# Mutations in a minibinder against an Elizabethkingia TonB C-terminal domain-containing protein

The target was a TonB C-terminal domain-containing protein from Elizabethkingia.

Target sequence: MRNKLLYLIIIFFGVCGYSQNHIKPAIGYLHVKDILSARTQKKVDELSKCPESKDENVEILCCGAKRDVYFKEGGTYLFRLLLSQYLQFPDNINFGENTFTFIIKKNGRIGSFEMIKETDKRIRKVIKEVLRKDIFQNWSPASYYRIKVISKVTMSIYIDTDYSKYNVQ

Starting binder sequence: SLTKGDLEYIIAMAKILYEDLEEKYGGELSFEEENERVYERLLKELEPEQQVELREIYNKGKKEDERTGKIRTLYDIVERYKASQ

All structures and binding effects described here were predicted by computation, and none was measured.

## 1. L46G

The first candidate carried L46G, in a loop of the binder, and scored about level with the starting design. L46 had hydrogen bonded to target R39 through its backbone. G46 only grazed that arginine, and a backbone hydrogen bond to it shifted from binder K44 to binder E45. The leucine side chain therefore seemed to contribute little, and the neighbouring backbone may have compensated for the lost bond. The starting design was retained.

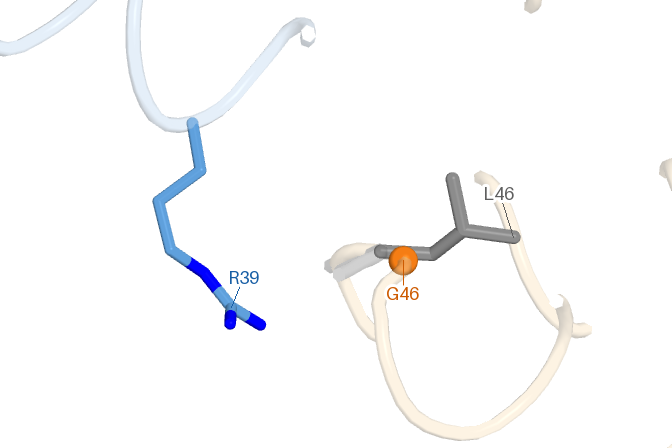
Binder mutation L46G is shown near target R39, with the old side chain in gray, the new one in orange and the target in blue. Here and below, any dashes link polar atoms that lie close in one sampled model; the text follows the consensus of the predictions, so the two can differ.

## 2. I16M and E45R

Combining I16M in the binder's first helix with E45R in its second was predicted to make binding far worse. I16 had packed against target I103 and K105, whereas E45 had only brushed target R39. The candidate could not be placed reliably on the target, so its contacts were unknown. A flexible methionine may have fitted poorly, or the new arginine may have been repelled by target R39. Neither mutation was kept.

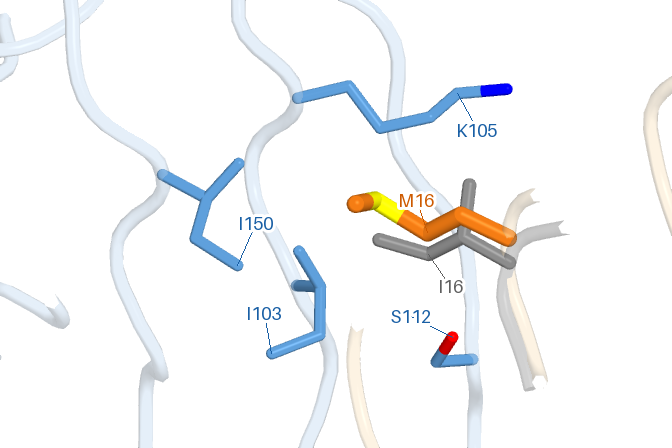
Binder mutation I16M is shown with target I103, K105, S112 and I150.

## 3. Y9F

Y9F, in the first helix, was expected to enhance affinity over the starting design. The tyrosine had rested against target I35, L36, S37 and I150. Phenylalanine kept all of these except I150, which binder I16 now reached. Removing the hydroxyl plausibly suited this largely nonpolar surface, since it preserved the ring while sparing a polar group from partial burial. This candidate became the best design so far.

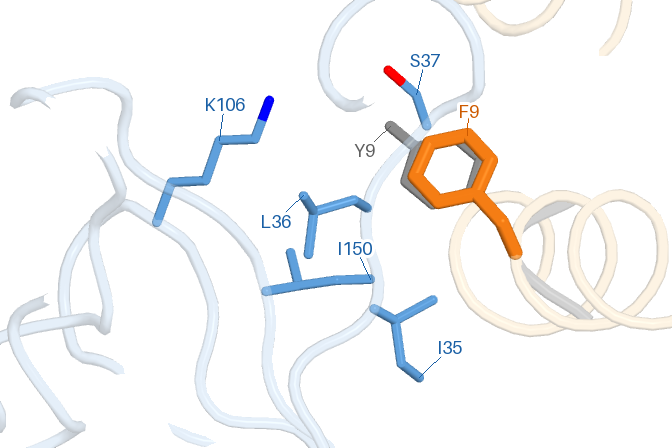
Binder mutation Y9F is shown among target I35, L36, S37, K106 and I150.

## 4. L43A

With L43A added in the second helix, the candidate scored above the Y9F design. L43 had made only marginal contact with target R39, and alanine had no persistent partner on the target. Elsewhere, binder E8 gained packing against target K33, binder F9 against target I150, and binder E45 against target S37, while binder E47 lost its salt bridge to target R39. The benefit was probably indirect, with the smaller side chain letting the helices settle differently. L43A was carried forward alongside Y9F.

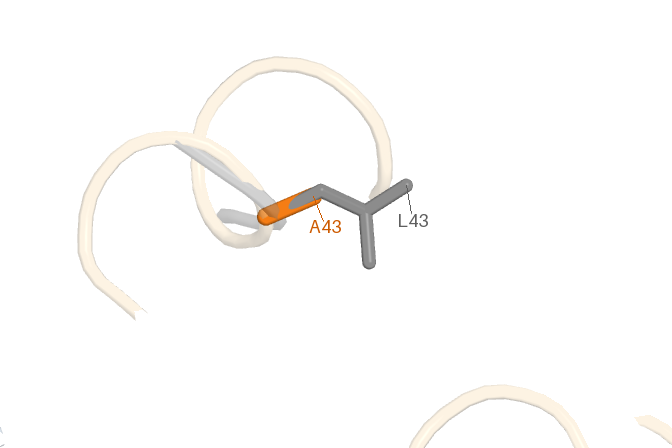
Binder mutation L43A is shown with no target residue near enough to draw.

## 5. M13V and I16Q

A candidate with M13V and I16Q, both in the first helix, was expected to be a much weaker binder than the best design so far. M13 had contacted target I150, and I16 had lain against target I103, K105 and I150. No dependable model of the new complex emerged. Shortening one side chain and making the other polar may have dismantled a shared hydrophobic patch, although their effects could not be separated. Both were discarded.

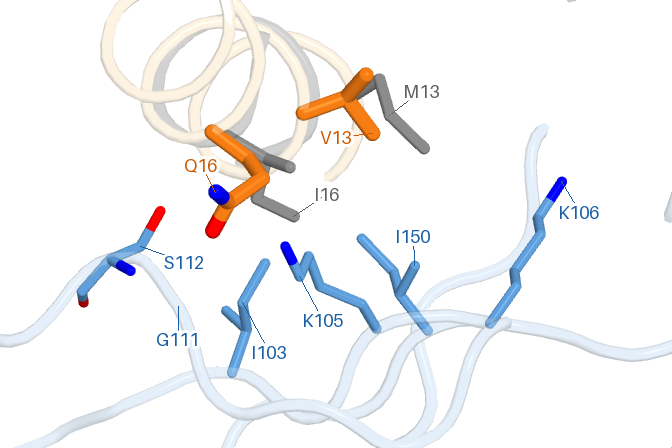
Binder mutations M13V and I16Q are shown with target I103, K105, K106, G111, S112 and I150.

## 6. I16T and E45F

The pairing of I16T and E45F scored far below the best design so far. Threonine put a hydroxyl where isoleucine had met target I103, K105 and I150. Phenylalanine replaced a glutamate that, in the current design, hydrogen bonded to target S37 and formed a salt bridge with target K106. Either change in polarity could have been costly, but the candidate's position on the target was too uncertain to tell. The pair was dropped.

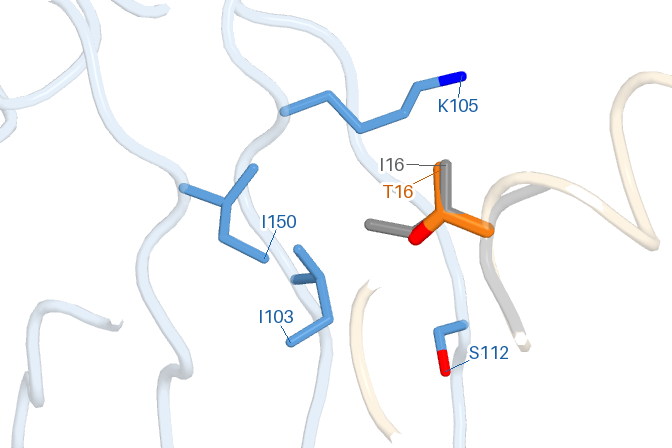
Binder mutation I16T is laid onto the earlier design's pose, beside target I103, K105, S112 and I150.

## 7. K44F

K44F, in the second helix, was inferior by the score to the best design so far. The lysine had scarcely reached target R39, whereas F44 hydrogen bonded to it through the backbone. Binder E8 also lost its packing against target K33. The new bond did not involve the aromatic ring, so the mutation may have added hydrophobic surface with nothing on the target to cover it. K44 was retained.

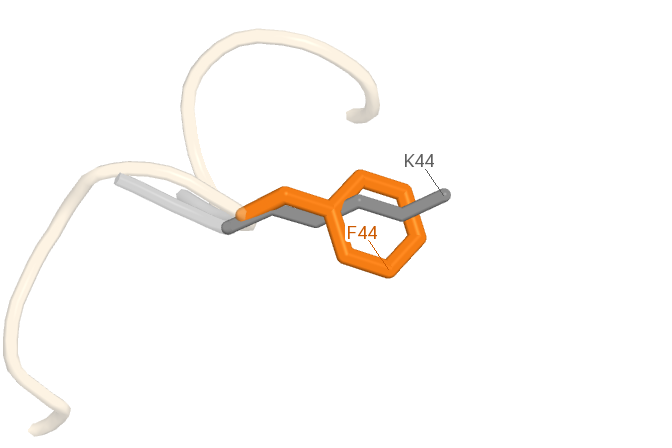
Binder mutation K44F is shown without target residues, none being close enough to draw.

## 8. I16S

The single mutation I16S was expected to reduce affinity sharply. Isoleucine had covered target I103, K105 and I150, and with serine no trustworthy bound arrangement was found. Because nothing else changed, this candidate tied the loss to binder position 16. A small polar side chain presumably could not replace the hydrophobic contact with the target's isoleucines and the aliphatic part of its lysine. The mutation was not kept.

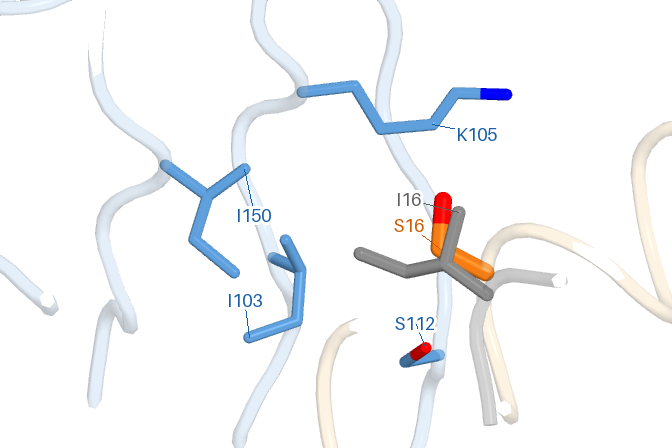
Binder mutation I16S is shown facing target I103, K105, S112 and I150.

## 9. K15N and L46F

The candidate bearing K15N in the first helix and L46F in the loop was predicted to bind far worse than the best design so far. K15 had packed against target E114 and formed a salt bridge with it, while the L46 backbone had bonded to target R39. The new complex was too uncertain to assign contacts. A short, neutral asparagine could not sustain the salt bridge, which offered one explanation, but the bulkier loop residue could also have contributed. Neither mutation was adopted.

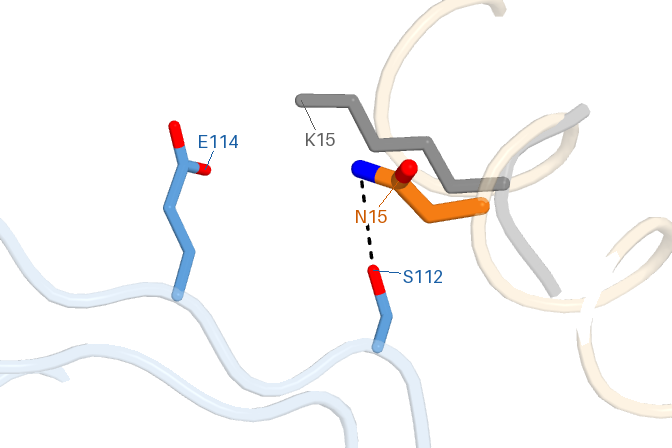
Binder mutation K15N is shown beside target S112 and E114.

## 10. D6E and E47D

Together, D6E in the first helix and E47D in the loop scored below the best design so far. Both original residues had been at the margin of the interface. E6 now packed against target A38 and hydrogen bonded to its backbone, and D47 formed a salt bridge with target R39. However, binder F9 lost target I150, and binder E45 lost its packing and hydrogen bond with target S37. The new polar contacts may have come at the expense of fit elsewhere, and the pair was set aside.

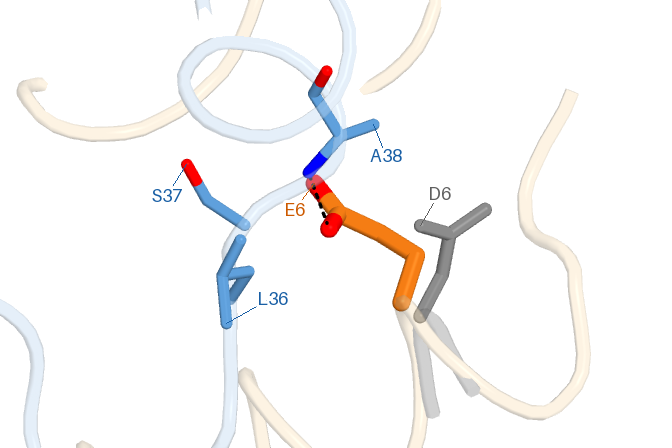
Binder mutation D6E is shown with target L36, S37 and A38.

## 11. D6M

D6M alone was far inferior by the score to the best design so far. The aspartate had only skimmed target A38, yet the methionine candidate had no reliable placement on the target. The contacts did not explain so large an effect. Aspartate near the start of a helix can stabilize it, so a structural role was possible but unproven. D6 stayed in place.

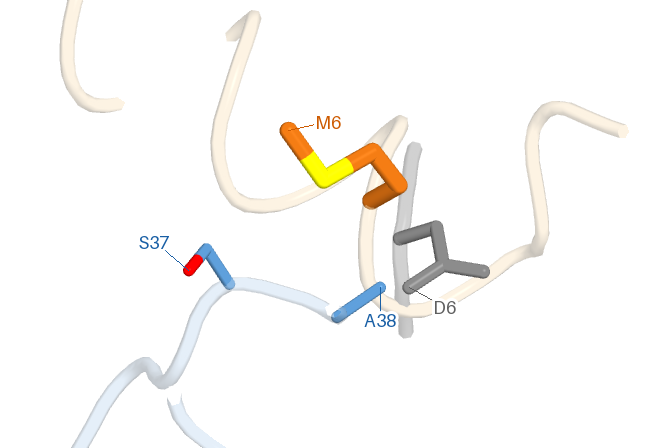
Binder mutation D6M is shown next to target S37 and A38.

## 12. I16V

I16V left predicted binding essentially unchanged. Valine preserved the packing against target I103 and K105 but no longer reached target I150. Compared with serine, it suggested that this site could accept a smaller side chain if that side chain remained branched and nonpolar. The best design so far kept I16.

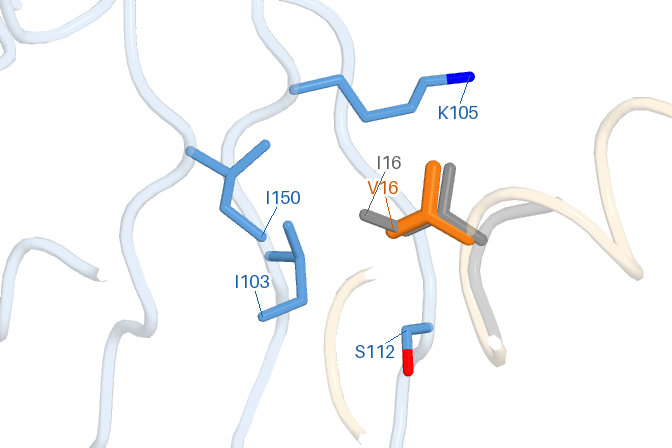
Binder mutation I16V is shown with target I103, K105, S112 and I150.

## 13. A12W and L46Q

Introducing A12W in the first helix with L46Q in the loop was expected to reduce affinity greatly. A12 had lightly touched target I35, I103 and I150, whereas tryptophan pressed against target I35, I103, S112, E114 and K152. Q46 kept the backbone hydrogen bond to target R39. Binder E8 gained a salt bridge with target K152 but lost its packing against target K33.

The broader contact thus came with no predicted benefit. The large ring may have crowded the first helix out of its preferred position, although an effect of L46Q could not be excluded. Both mutations were discarded.

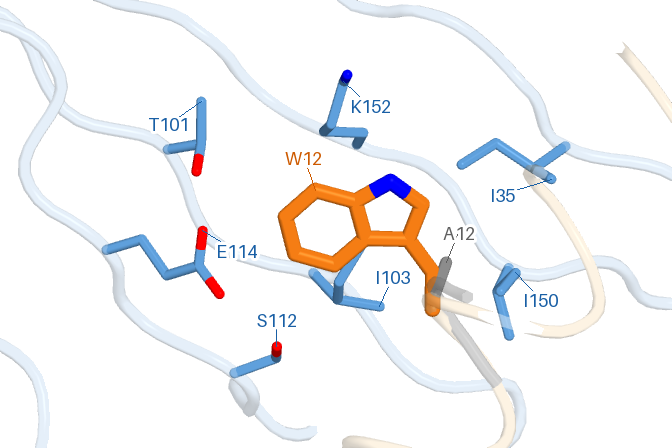
Binder mutation A12W is shown among target I35, T101, I103, S112, E114, I150 and K152.

## 14. I16L and F31K

The candidate combining I16L with F31K, in the second helix, was predicted to bind better than the best design so far. Leucine retained contact with target I103, K105 and I150 and extended it to G111. Binder position 31 had no lasting target contact before or after. Binder E47 regained its salt bridge with target R39, while the salt bridge from binder D20 to target K105, the hydrogen bond from binder E45 to target S37 and the packing of binder F9 against target I150 were lost.

Leucine branches farther from the backbone than isoleucine and may have filled the site more fully, but an indirect contribution from F31K remained possible. Both mutations joined Y9F and L43A in the best design so far.

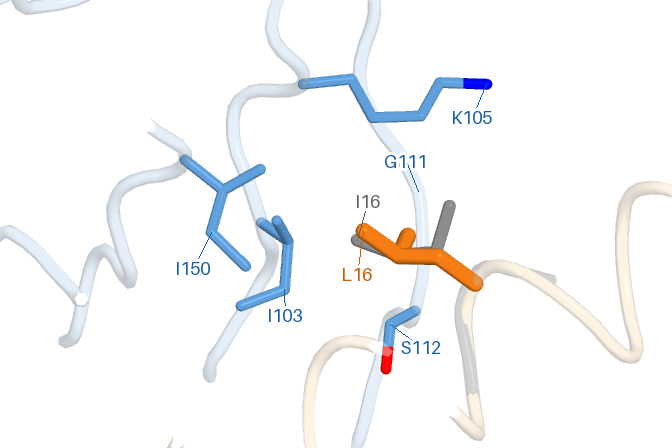
Binder mutation I16L is shown with target I103, K105, G111, S112 and I150.

## 15. F9E and L16S

With F9E and L16S in the first helix, the candidate scored far below the newly updated design. F9 had lain along target I35, L36 and S37, and L16 against target I103, K105, G111 and I150. The mutated binder could not be positioned with any certainty. Both hydrophobic side chains had been exchanged for polar ones, which probably removed much of the incentive to bury these surfaces. This agreed with the earlier serine result, though it did not isolate F9E. Neither was carried forward.

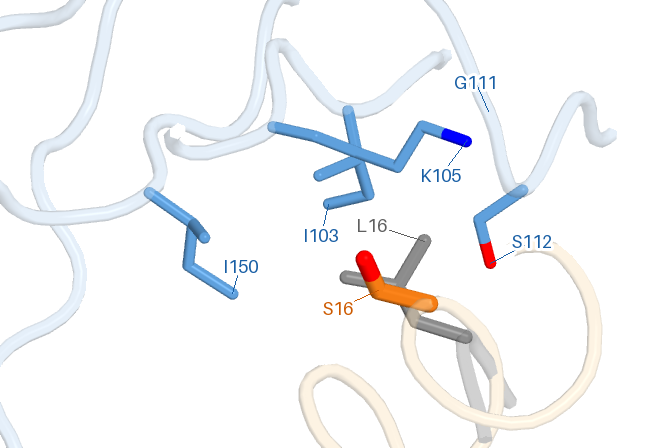
Binder mutation L16S is shown opposite target I103, K105, G111, S112 and I150.

## 16. E19D

E19D, in the first helix, was expected to give a weaker binder than the best design so far. Glutamate had packed against target G111 and hydrogen bonded to the backbone of target S112. Aspartate kept the bond but lost the packing. With the charge unchanged, the extra methylene of glutamate appeared to matter, perhaps by letting the side chain lie along the target as it reached the backbone. E19 was retained.

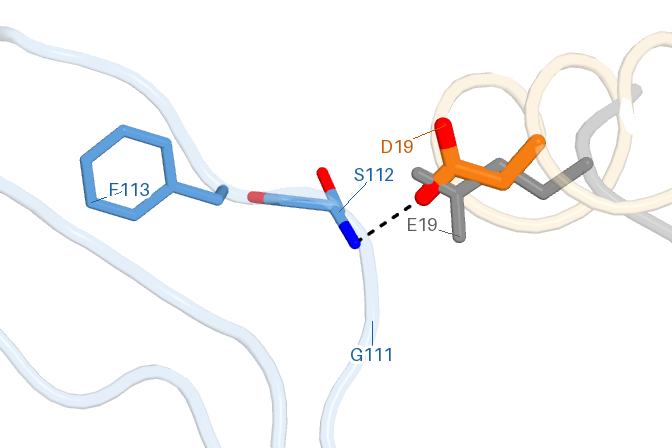
Binder mutation E19D is shown beside target G111, S112 and F113.

## 17. G27D

The loop mutation G27D scored about the same as the best design so far. Neither glycine nor aspartate engaged the target consistently, and the loop apparently tolerated an added charge away from the interface. The mutation was not adopted.

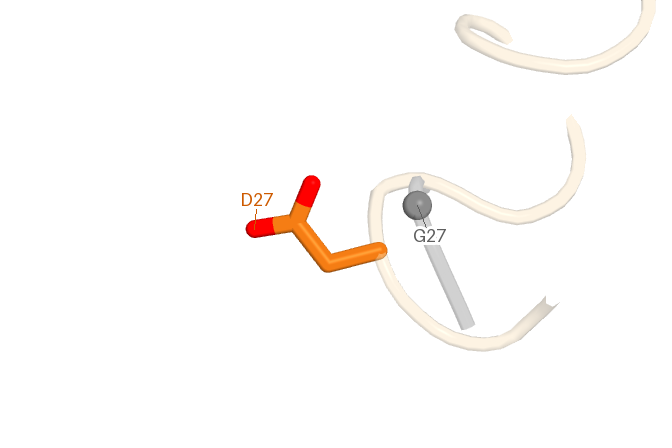
Binder mutation G27D is shown with no target residue within drawing distance.

## 18. K15R

The K15R candidate was predicted to bind worse than the best design so far. Arginine maintained the salt bridge from the first helix to target E114, but its packing moved from that glutamate to target S112. Positive charge alone therefore seemed insufficient, and the slimmer lysine may have fitted more closely against its partner. K15 was kept.

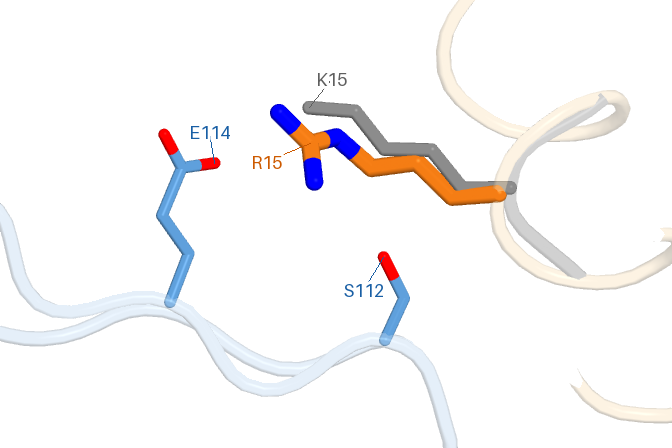
Binder mutation K15R is shown with target S112 and E114.

## The final design

The best design overall was candidate 14, which carried Y9F, I16L, F31K and L43A. It was predicted to bind far better than the starting design, and its interface was modelled with confidence.

Final binder sequence: SLTKGDLEFIIAMAKLLYEDLEEKYGGELSKEEENERVYERLAKELEPEQQVELREIYNKGKKEDERTGKIRTLYDIVERYKASQ

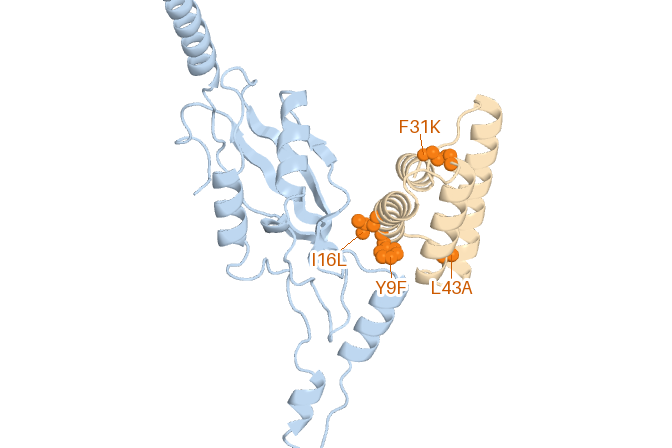
The whole final complex is shown with the target in pale blue, the binder in pale orange and the side chains that differ from the start as orange spheres.

## What the target favored in a binder

The predictions favored a first helix with a hydrophobic face formed by binder positions 9, 13 and 16. Phenylalanine was preferred to tyrosine at position 9, against target I35, L36 and S37, and M13 covered target I150. Position 16 called for a branched, nonpolar side chain against target I103 and K105. Isoleucine and valine were comparable, and leucine appeared in the best design, though only together with F31K.

Charged residues flanked this face. Binder E8 paired with target K33, binder K15 paired with target E114, and binder E19 reached the backbone of target S112. Side-chain shape seemed to matter here, since lysine was favored over arginine at position 15 and glutamate over aspartate at position 19. Target R39 was held by the backbones of binder K44 and L46 and by a salt bridge from binder E47. Nearby, alanine was favored over leucine at binder position 43.

The predictions argued against polar residues at binder position 16, methionine at position 6 and phenylalanine at position 44. Tryptophan at position 12 and methionine at position 16 were also suspect, although each was tried only with another mutation. Overall, they favored preserving the hydrophobic face and its closely fitted charged neighbours over adding contacts around them.